Target, phosphoribosylglycinamide formyltransferase 1 from a Crocinitomicaceae bacterium: MVKRIVIFASGSGSNAANIIQHFESNDQVQVVGICCNNSNAGVLNIAARNGVASHVFNKSELETTDVVDEILIKASPDLIVLAGFLLKFPNRLVHRYDGQVINLHPSLLPKFGGKGMYGTHVHKAVLQAGELESGITVHFVNDEYDDGAIIAQFSCELVDEETPASLQLKIKALEEMHFPTTVEKVLFKEFAH

Starting minibinder, 63 residues: MYSAKRRRVGDNRPVLVFRREEDGVERLVKVLPIPEDVKFSEEELEELAERVGERLERRRRRR

The two are predicted to dock like this:
Amino acid sequence: MVKRIVIFASGSGSNAANIIQHFESNDQVQVVGICCNNSNAGVLNIAARNGVASHVFNKSELETTDVVDEILIKASPDLIVLAGFLLKFPNRLVHRYDGQVINLHPSLLPKFGGKGMYGTHVHKAVLQAGELESGITVHFVNDEYDDGAIIAQFSCELVDEETPASLQLKIKALEEMHFPTTVEKVLFKEFAH
Amino acid sequence: MYSAKRRRVGDNRPVLVFRREEDGVERLVKVLPIPEDVKFSEEELEELAERVGERLERRRRRR
């Protein structure tokens, strides 16, 4: 049986591209949809270039209608991947897809998580706090922001002259190196606790 | 031990990724953007990793 991935993203979609590239030569896994809340987002271009169905919705459609629910029913995903998705994933969908929703957060959770902690805001907070390291966390999604069970973490060291831009580059490198393989391990239930 | 490897990150941006391996644990220590048309042999990557590693080890001793 082919494993089916749906990706939710709000921006450039670099992680969607990483995941698509990773599974390109694997006929057991297919990215079957990209869902995005911003019609101008770069991830939609990534979907088009790779022949992946894309779906655009707004916050109201996500929260108060069944538009996204119907998209997911038709897509029949084995795993829903939140990668740079800036809206709260609705509790009804978390419950419907219990154990099948994962998120990538650009910090070493539980540090620097929660509402408002996205993008460069995370990196600025990490540097302002004087941290000696940062990294990425892949975790299951539950009803709370960034509170689900941790699947994997990968770290990078920080230097005295670190800037939000240089840290962002380190984080993107960790994502490219580790996120698609972590997605694969989750799909085939081959991850350590 | 320090190592370096060419990778593409973000919007297909070429970088060198430097890692340190200690007691079986690898950590990312530096990412350096590079021009699109620059290539490095394995020997050049080893030399760069050694040089970067020496610089980073000096900073660790001063802390």

The target site comprised a helical face (L169, K170, K172, A173, L174, E176, M177, H178), adjoining strand residues (E133, S155, C156, E157), and S12 and S14. The binder approached with three strands and a helix. All structures and outcomes were computed, and no binding was measured. Each variant was built on and compared with the reference, the best design up to that point.

## Variant 1

G10->Q + L28->M + R63->N altered a loop glycine grazing target S14 and K172, a strand 3 leucine packed against C156, K170 and L174, and the terminal arginine paired with D160. As a result, predicted affinity fell sharply. No reliable pose emerged, and the loss could not be assigned to one substitution.

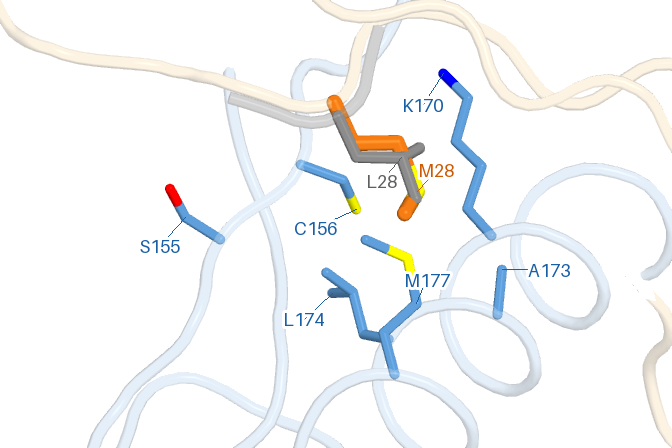
L28->M is shown with target C156, K170 and L174 (old side chain gray, new orange, target blue). Only one of the repeated predictions is pictured each time, with dashes for its possible hydrogen bonds; the discussion ignores those that don't recur across predictions.

## Variant 2

R13->V + V15->Y + R59->G replaced a strand 2 arginine resting on target L169, a nearby valine without stable contacts, and a helix arginine paired with E161. The variant was predicted to perform worse than the reference. The binder adopted a different pose: Y15 hydrogen-bonded to target D66 and lay against E70 and I73, V13 grazed I73, and G59 made no lasting contact. The new aromatic ring may have favored this other surface.

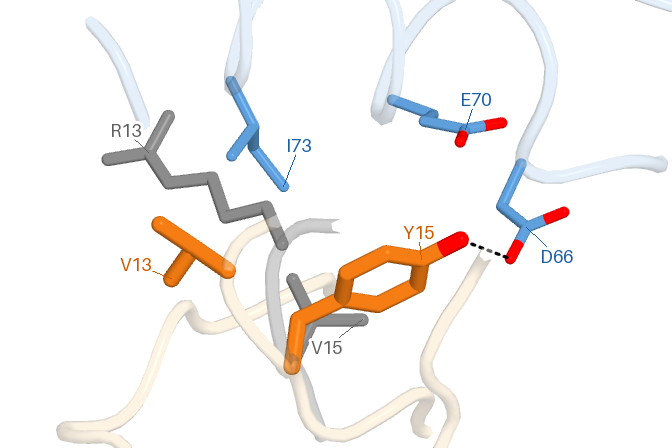
V15->Y and R13->V are shown with target D66, E70 and I73, the old binder overlaid on the new pose.

## Variant 3

L28->V shortened the side chain against target C156, K170 and L174, at a position whose backbone hydrogen-bonded to E157. The substitution compromised predicted affinity. The pose became uncertain, perhaps because valine filled the patch less well in this background.

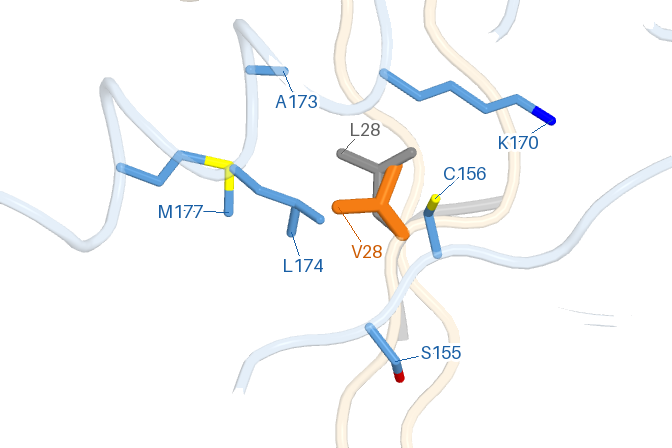
L28->V is shown with target C156, K170, L174 and M177.

## Variant 4

D11->A + V31->F + R59->N changed a loop aspartate brushing target S12, a strand 3 valine packed against L169 and K170, and the arginine paired with E161. When these were introduced, modelled binding declined steeply. No dependable pose remained. Phenylalanine may have crowded the target helix, although its effect was not isolated.

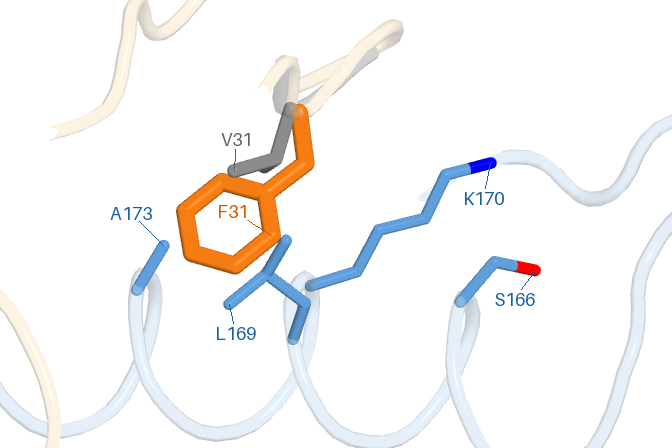
V31->F is shown with target L169, K170 and A173, overlaid on the earlier pose.

## Variant 5

R27->E reversed the charge of the strand 3 residue salt-bridged to target E133. In silico, this was a major downgrade. The binder could not be placed reliably, probably because a carboxylate near E133 and E157 replaced attraction with repulsion.

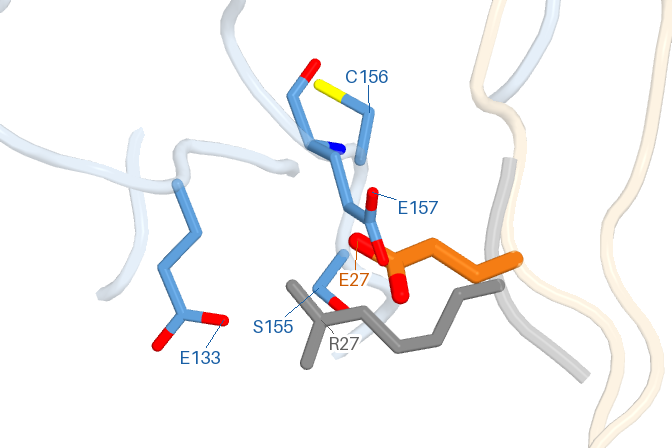
R27->E is shown with target E133 and E157, overlaid on the earlier pose.

## Variant 6

R27->K offered target E133 a different cationic partner. Predicted affinity increased, and the variant became the reference. K27 kept the salt bridge and also packed along S155, C156 and E157, suggesting that its slimmer tip let it lie closer to the target strand.

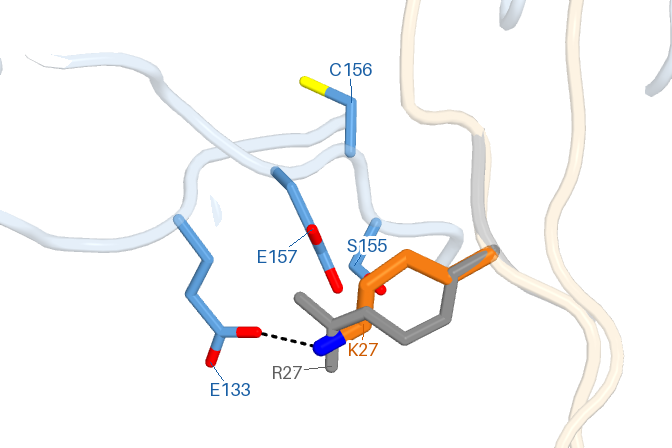
R27->K is shown with target E133, S155, C156 and E157.

## Variant 7

V9->I + D11->E + R59->I changed a strand 1 valine against target K172, A173 and E176, a loop aspartate now without stable contacts, and the arginine paired with E161. The variant outperformed the reference in prediction, and all three substitutions were carried forward. I9 additionally reached L169, and E11 grazed S12. I59 gave up the salt bridge, while binder R63 regained its pairing with D160. Fuller packing by isoleucine was a plausible but untested cause.

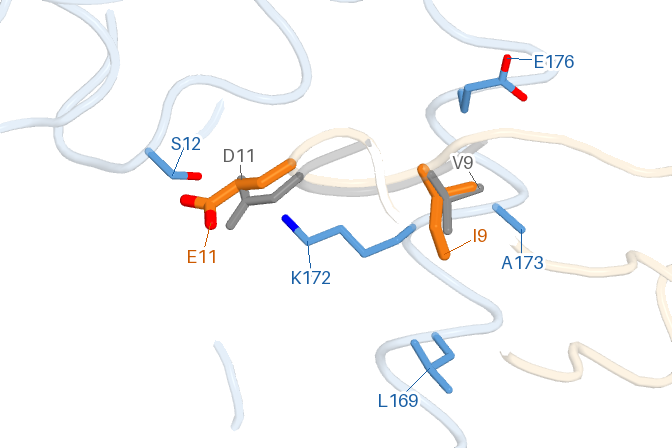
V9->I and D11->E are shown with target S12, L169, K172, A173 and E176.

## Variant 8

K27->W put an aromatic ring in place of the lysine that paired with target E133 and lay along S155 to E157. It severely weakened predicted binding. No credible pose was found; tryptophan presumably suited this acidic spot in neither charge nor size.

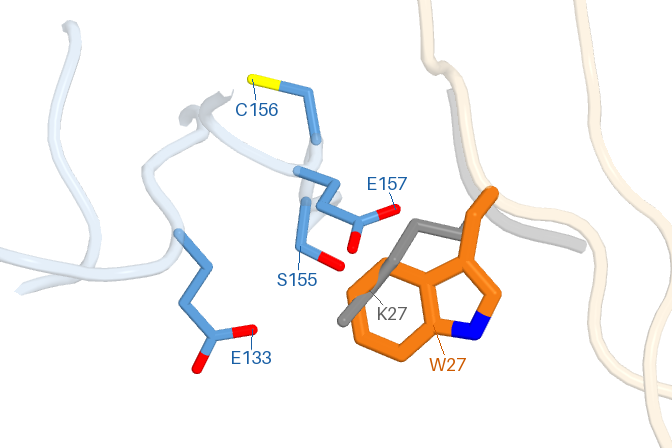
K27->W is shown with target E133, S155, C156 and E157.

## Variant 9

R7->N replaced the strand 1 arginine that paired with target E176 and rested on M177. With this change, modelled binding declined. N7 only skimmed both residues, and binder I9 lost contact with E176. Binder E11 gained a salt bridge to target R49 and V17 reached M177, but these apparently did not make up for arginine's charge and length.

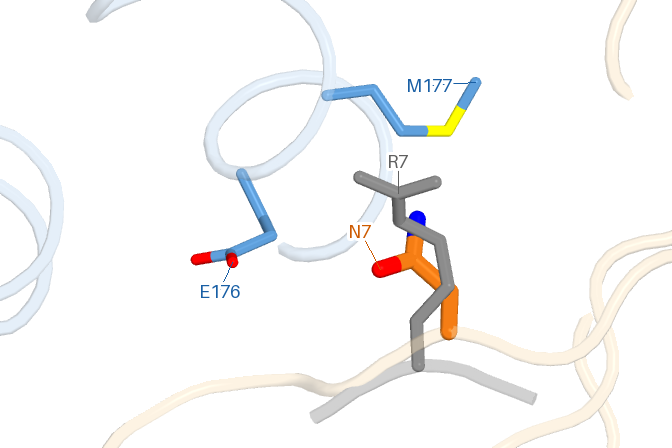
R7->N is shown with target E176 and M177.

## Variant 10

V29->E introduced an acid where a strand 3 valine packed against target E157. Computationally, it proved a severe setback. The pose was no longer well defined, consistent with repulsion between neighboring carboxylates and loss of a strand-favoring residue.

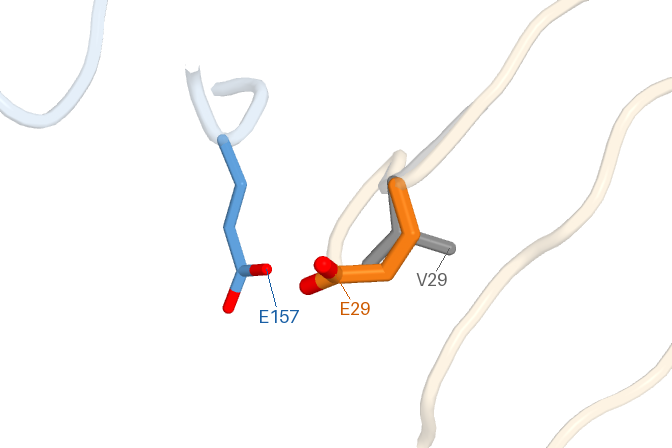
V29->E is shown with target E157, overlaid on the earlier pose.

## Variant 11

L56->E changed a helix leucine that only brushed target V159. Predicted affinity dropped sharply, and no reliable pose remained. So light a contact did not explain the loss; the leucine may have supported the binder's fold, or the new charge may have been repelled by nearby target acids.

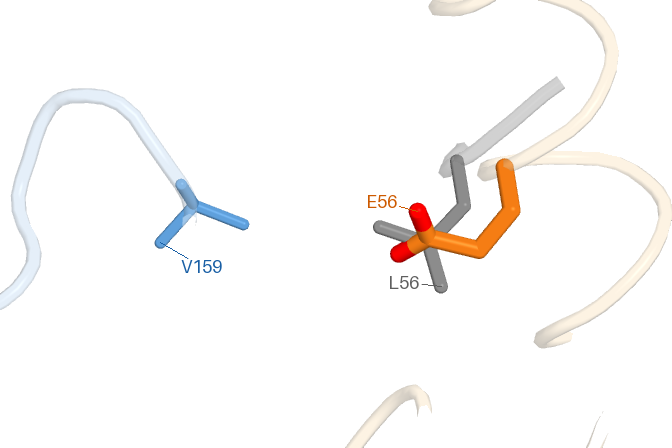
L56->E is shown with target V159.

## Variant 12

I9->L + L28->M + R63->Y altered the isoleucine on the target helix, the leucine against C156, K170 and L174, and the arginine paired with D160. The variant was predicted to perform far worse than the reference. M28 extended to A173 and M177, but L9 lost L169 and E176, and binder K27 no longer packed against E157. Y63 hydrogen-bonded to D160 in place of the salt bridge. The losses may have outweighed methionine's reach, though no single cause was established.

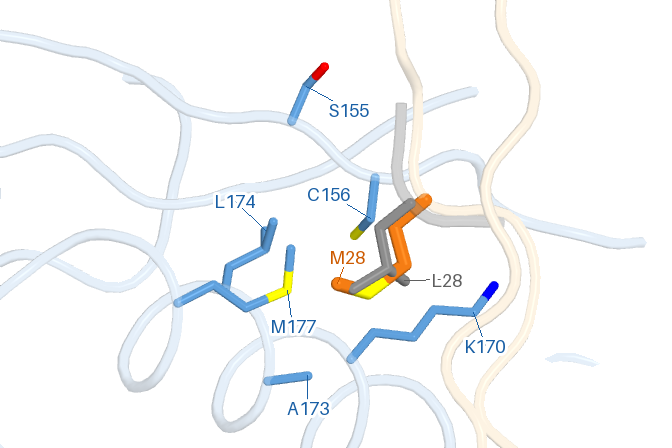
L28->M is shown with target C156, K170, A173, L174 and M177.

## Variant 13

K27->R + L28->Q + P33->W changed three strand 3 residues, respectively paired with target E133, packed against C156, K170 and L174, and resting on L169. Together they greatly reduced predicted affinity and left the placement uncertain. The return to arginine undid an earlier gain, while a polar amide in a greasy patch and a bulky ring by L169 could each have added to the loss.

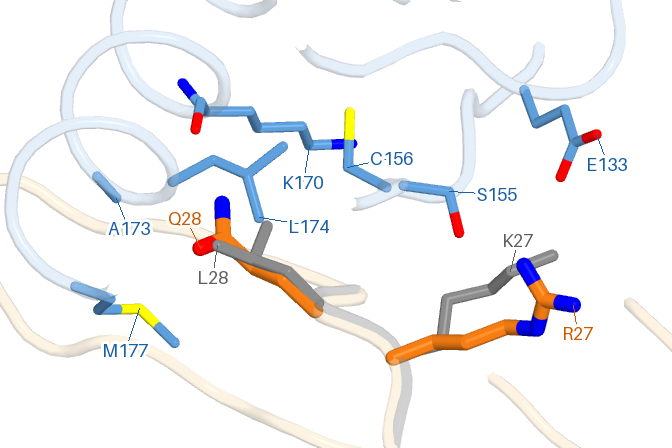
L28->Q and K27->R are shown with target E133, C156, K170 and L174, overlaid on the earlier pose.

## Variant 14

L28->V again shortened the leucine against target C156, K170 and L174, now in a binder carrying I9, E11, K27 and I59. Modelled binding improved, and the variant became the reference. V28 kept those contacts, reached M177, and hydrogen-bonded through its backbone to S155 as well as E157; binder V17 settled against A173. The compact, beta-branched residue may have allowed closer strand pairing. Given variant 3, this benefit appeared to depend on the intervening substitutions.

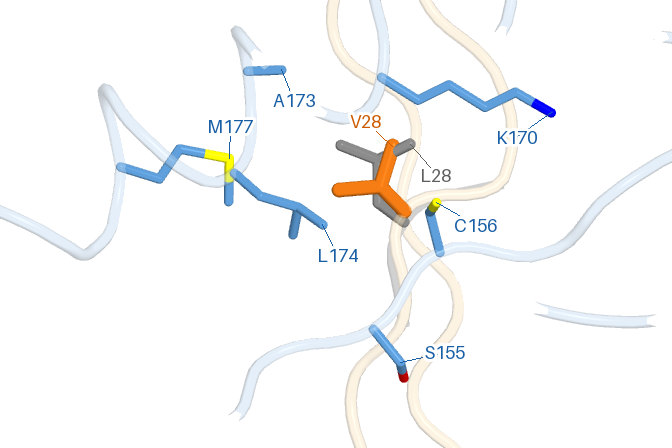
L28->V is shown with target S155, C156, K170, L174 and M177.

## Variant 15

I9->E placed a charge where isoleucine packed against target L169, K172, A173 and E176. In silico, binding was much poorer. No trustworthy pose emerged. Despite the nearby K172, a carboxylate probably fitted badly against nonpolar L169 and A173 and beside acidic E176.

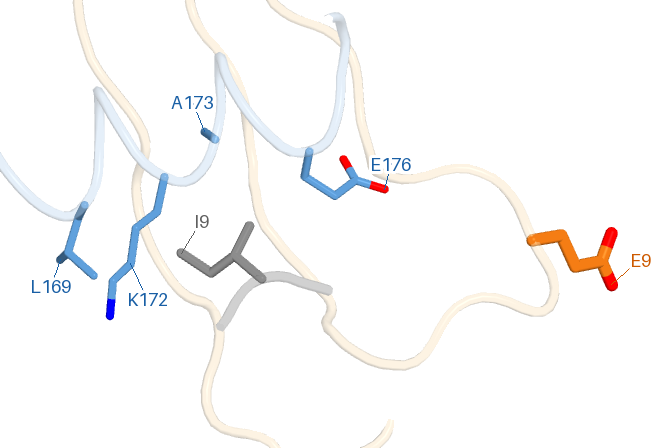
I9->E is shown with target L169, K172, A173 and E176, overlaid on the earlier pose.

## Variant 16

K5->Q + R19->V replaced a strand 1 lysine without stable target contacts and a strand 2 arginine resting on target M177. Predicted affinity rose, and both were carried forward. Q5 remained off the interface and V19 only grazed M177, so the contacts did not explain the gain. Valine may have stabilized the binder's sheet.

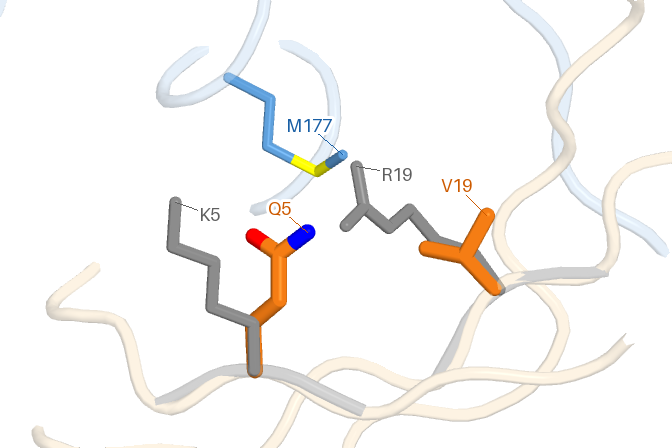
R19->V and K5->Q are shown with target M177.

## Variant 17

I9->M + E26->D + K27->E changed the isoleucine on the target helix, a glutamate brushing S155, M177 and H178, and the lysine paired with E133. In prediction, the variant fell far behind the reference. It had no reliable pose. Glutamate at position 27 had been damaging alone in variant 5 and could account for this, leaving the other substitutions unresolved.

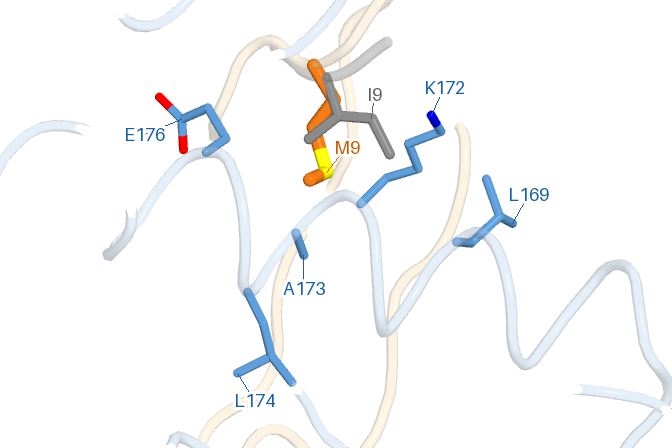
I9->M is shown with target L169, K172, A173 and E176, overlaid on the earlier pose.

## Final design and target preferences

The best design was variant 16: MYSAQRRRIGENRPVLVFVREEDGVEKVVKVLPIPEDVKFSEEELEELAERVGERLERIRRRR

It carried K5->Q + V9->I + D11->E + R19->V + R27->K + L28->V + R59->I and was predicted to bind far better than the starting design, with a confidently modelled interface.

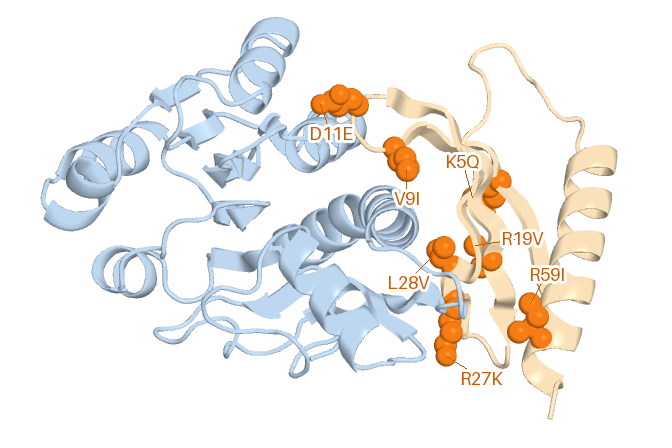
The final complex is shown with the target pale blue, the binder pale orange, and side chains differing from the start as orange spheres.

The predictions favored a binder strand paired with target S155 to E157, with compact nonpolar side chains against the adjacent helix. Binder position 28 carried the backbone pairing and covered C156, K170, L174 and M177; valine surpassed leucine there only in the later background. The best design also placed I9 across L169, K172, A173 and E176, V17 on A173, V29 against E157, and V31 and P33 on L169.

Around this core, the predictions favored cations facing the target's glutamates: lysine over arginine at binder position 27 for E133, and R7 for E176. Binder R20 paired with E157 but was never varied, while the salt bridge from position 59 appeared dispensable. The substitutions to avoid were glutamate at 9, 27, 29 or 56, tryptophan at 27, and asparagine at 7. Large aromatics at 15, 31 and 33, and methionine or glutamine at 28, fared poorly but were tested only in combinations.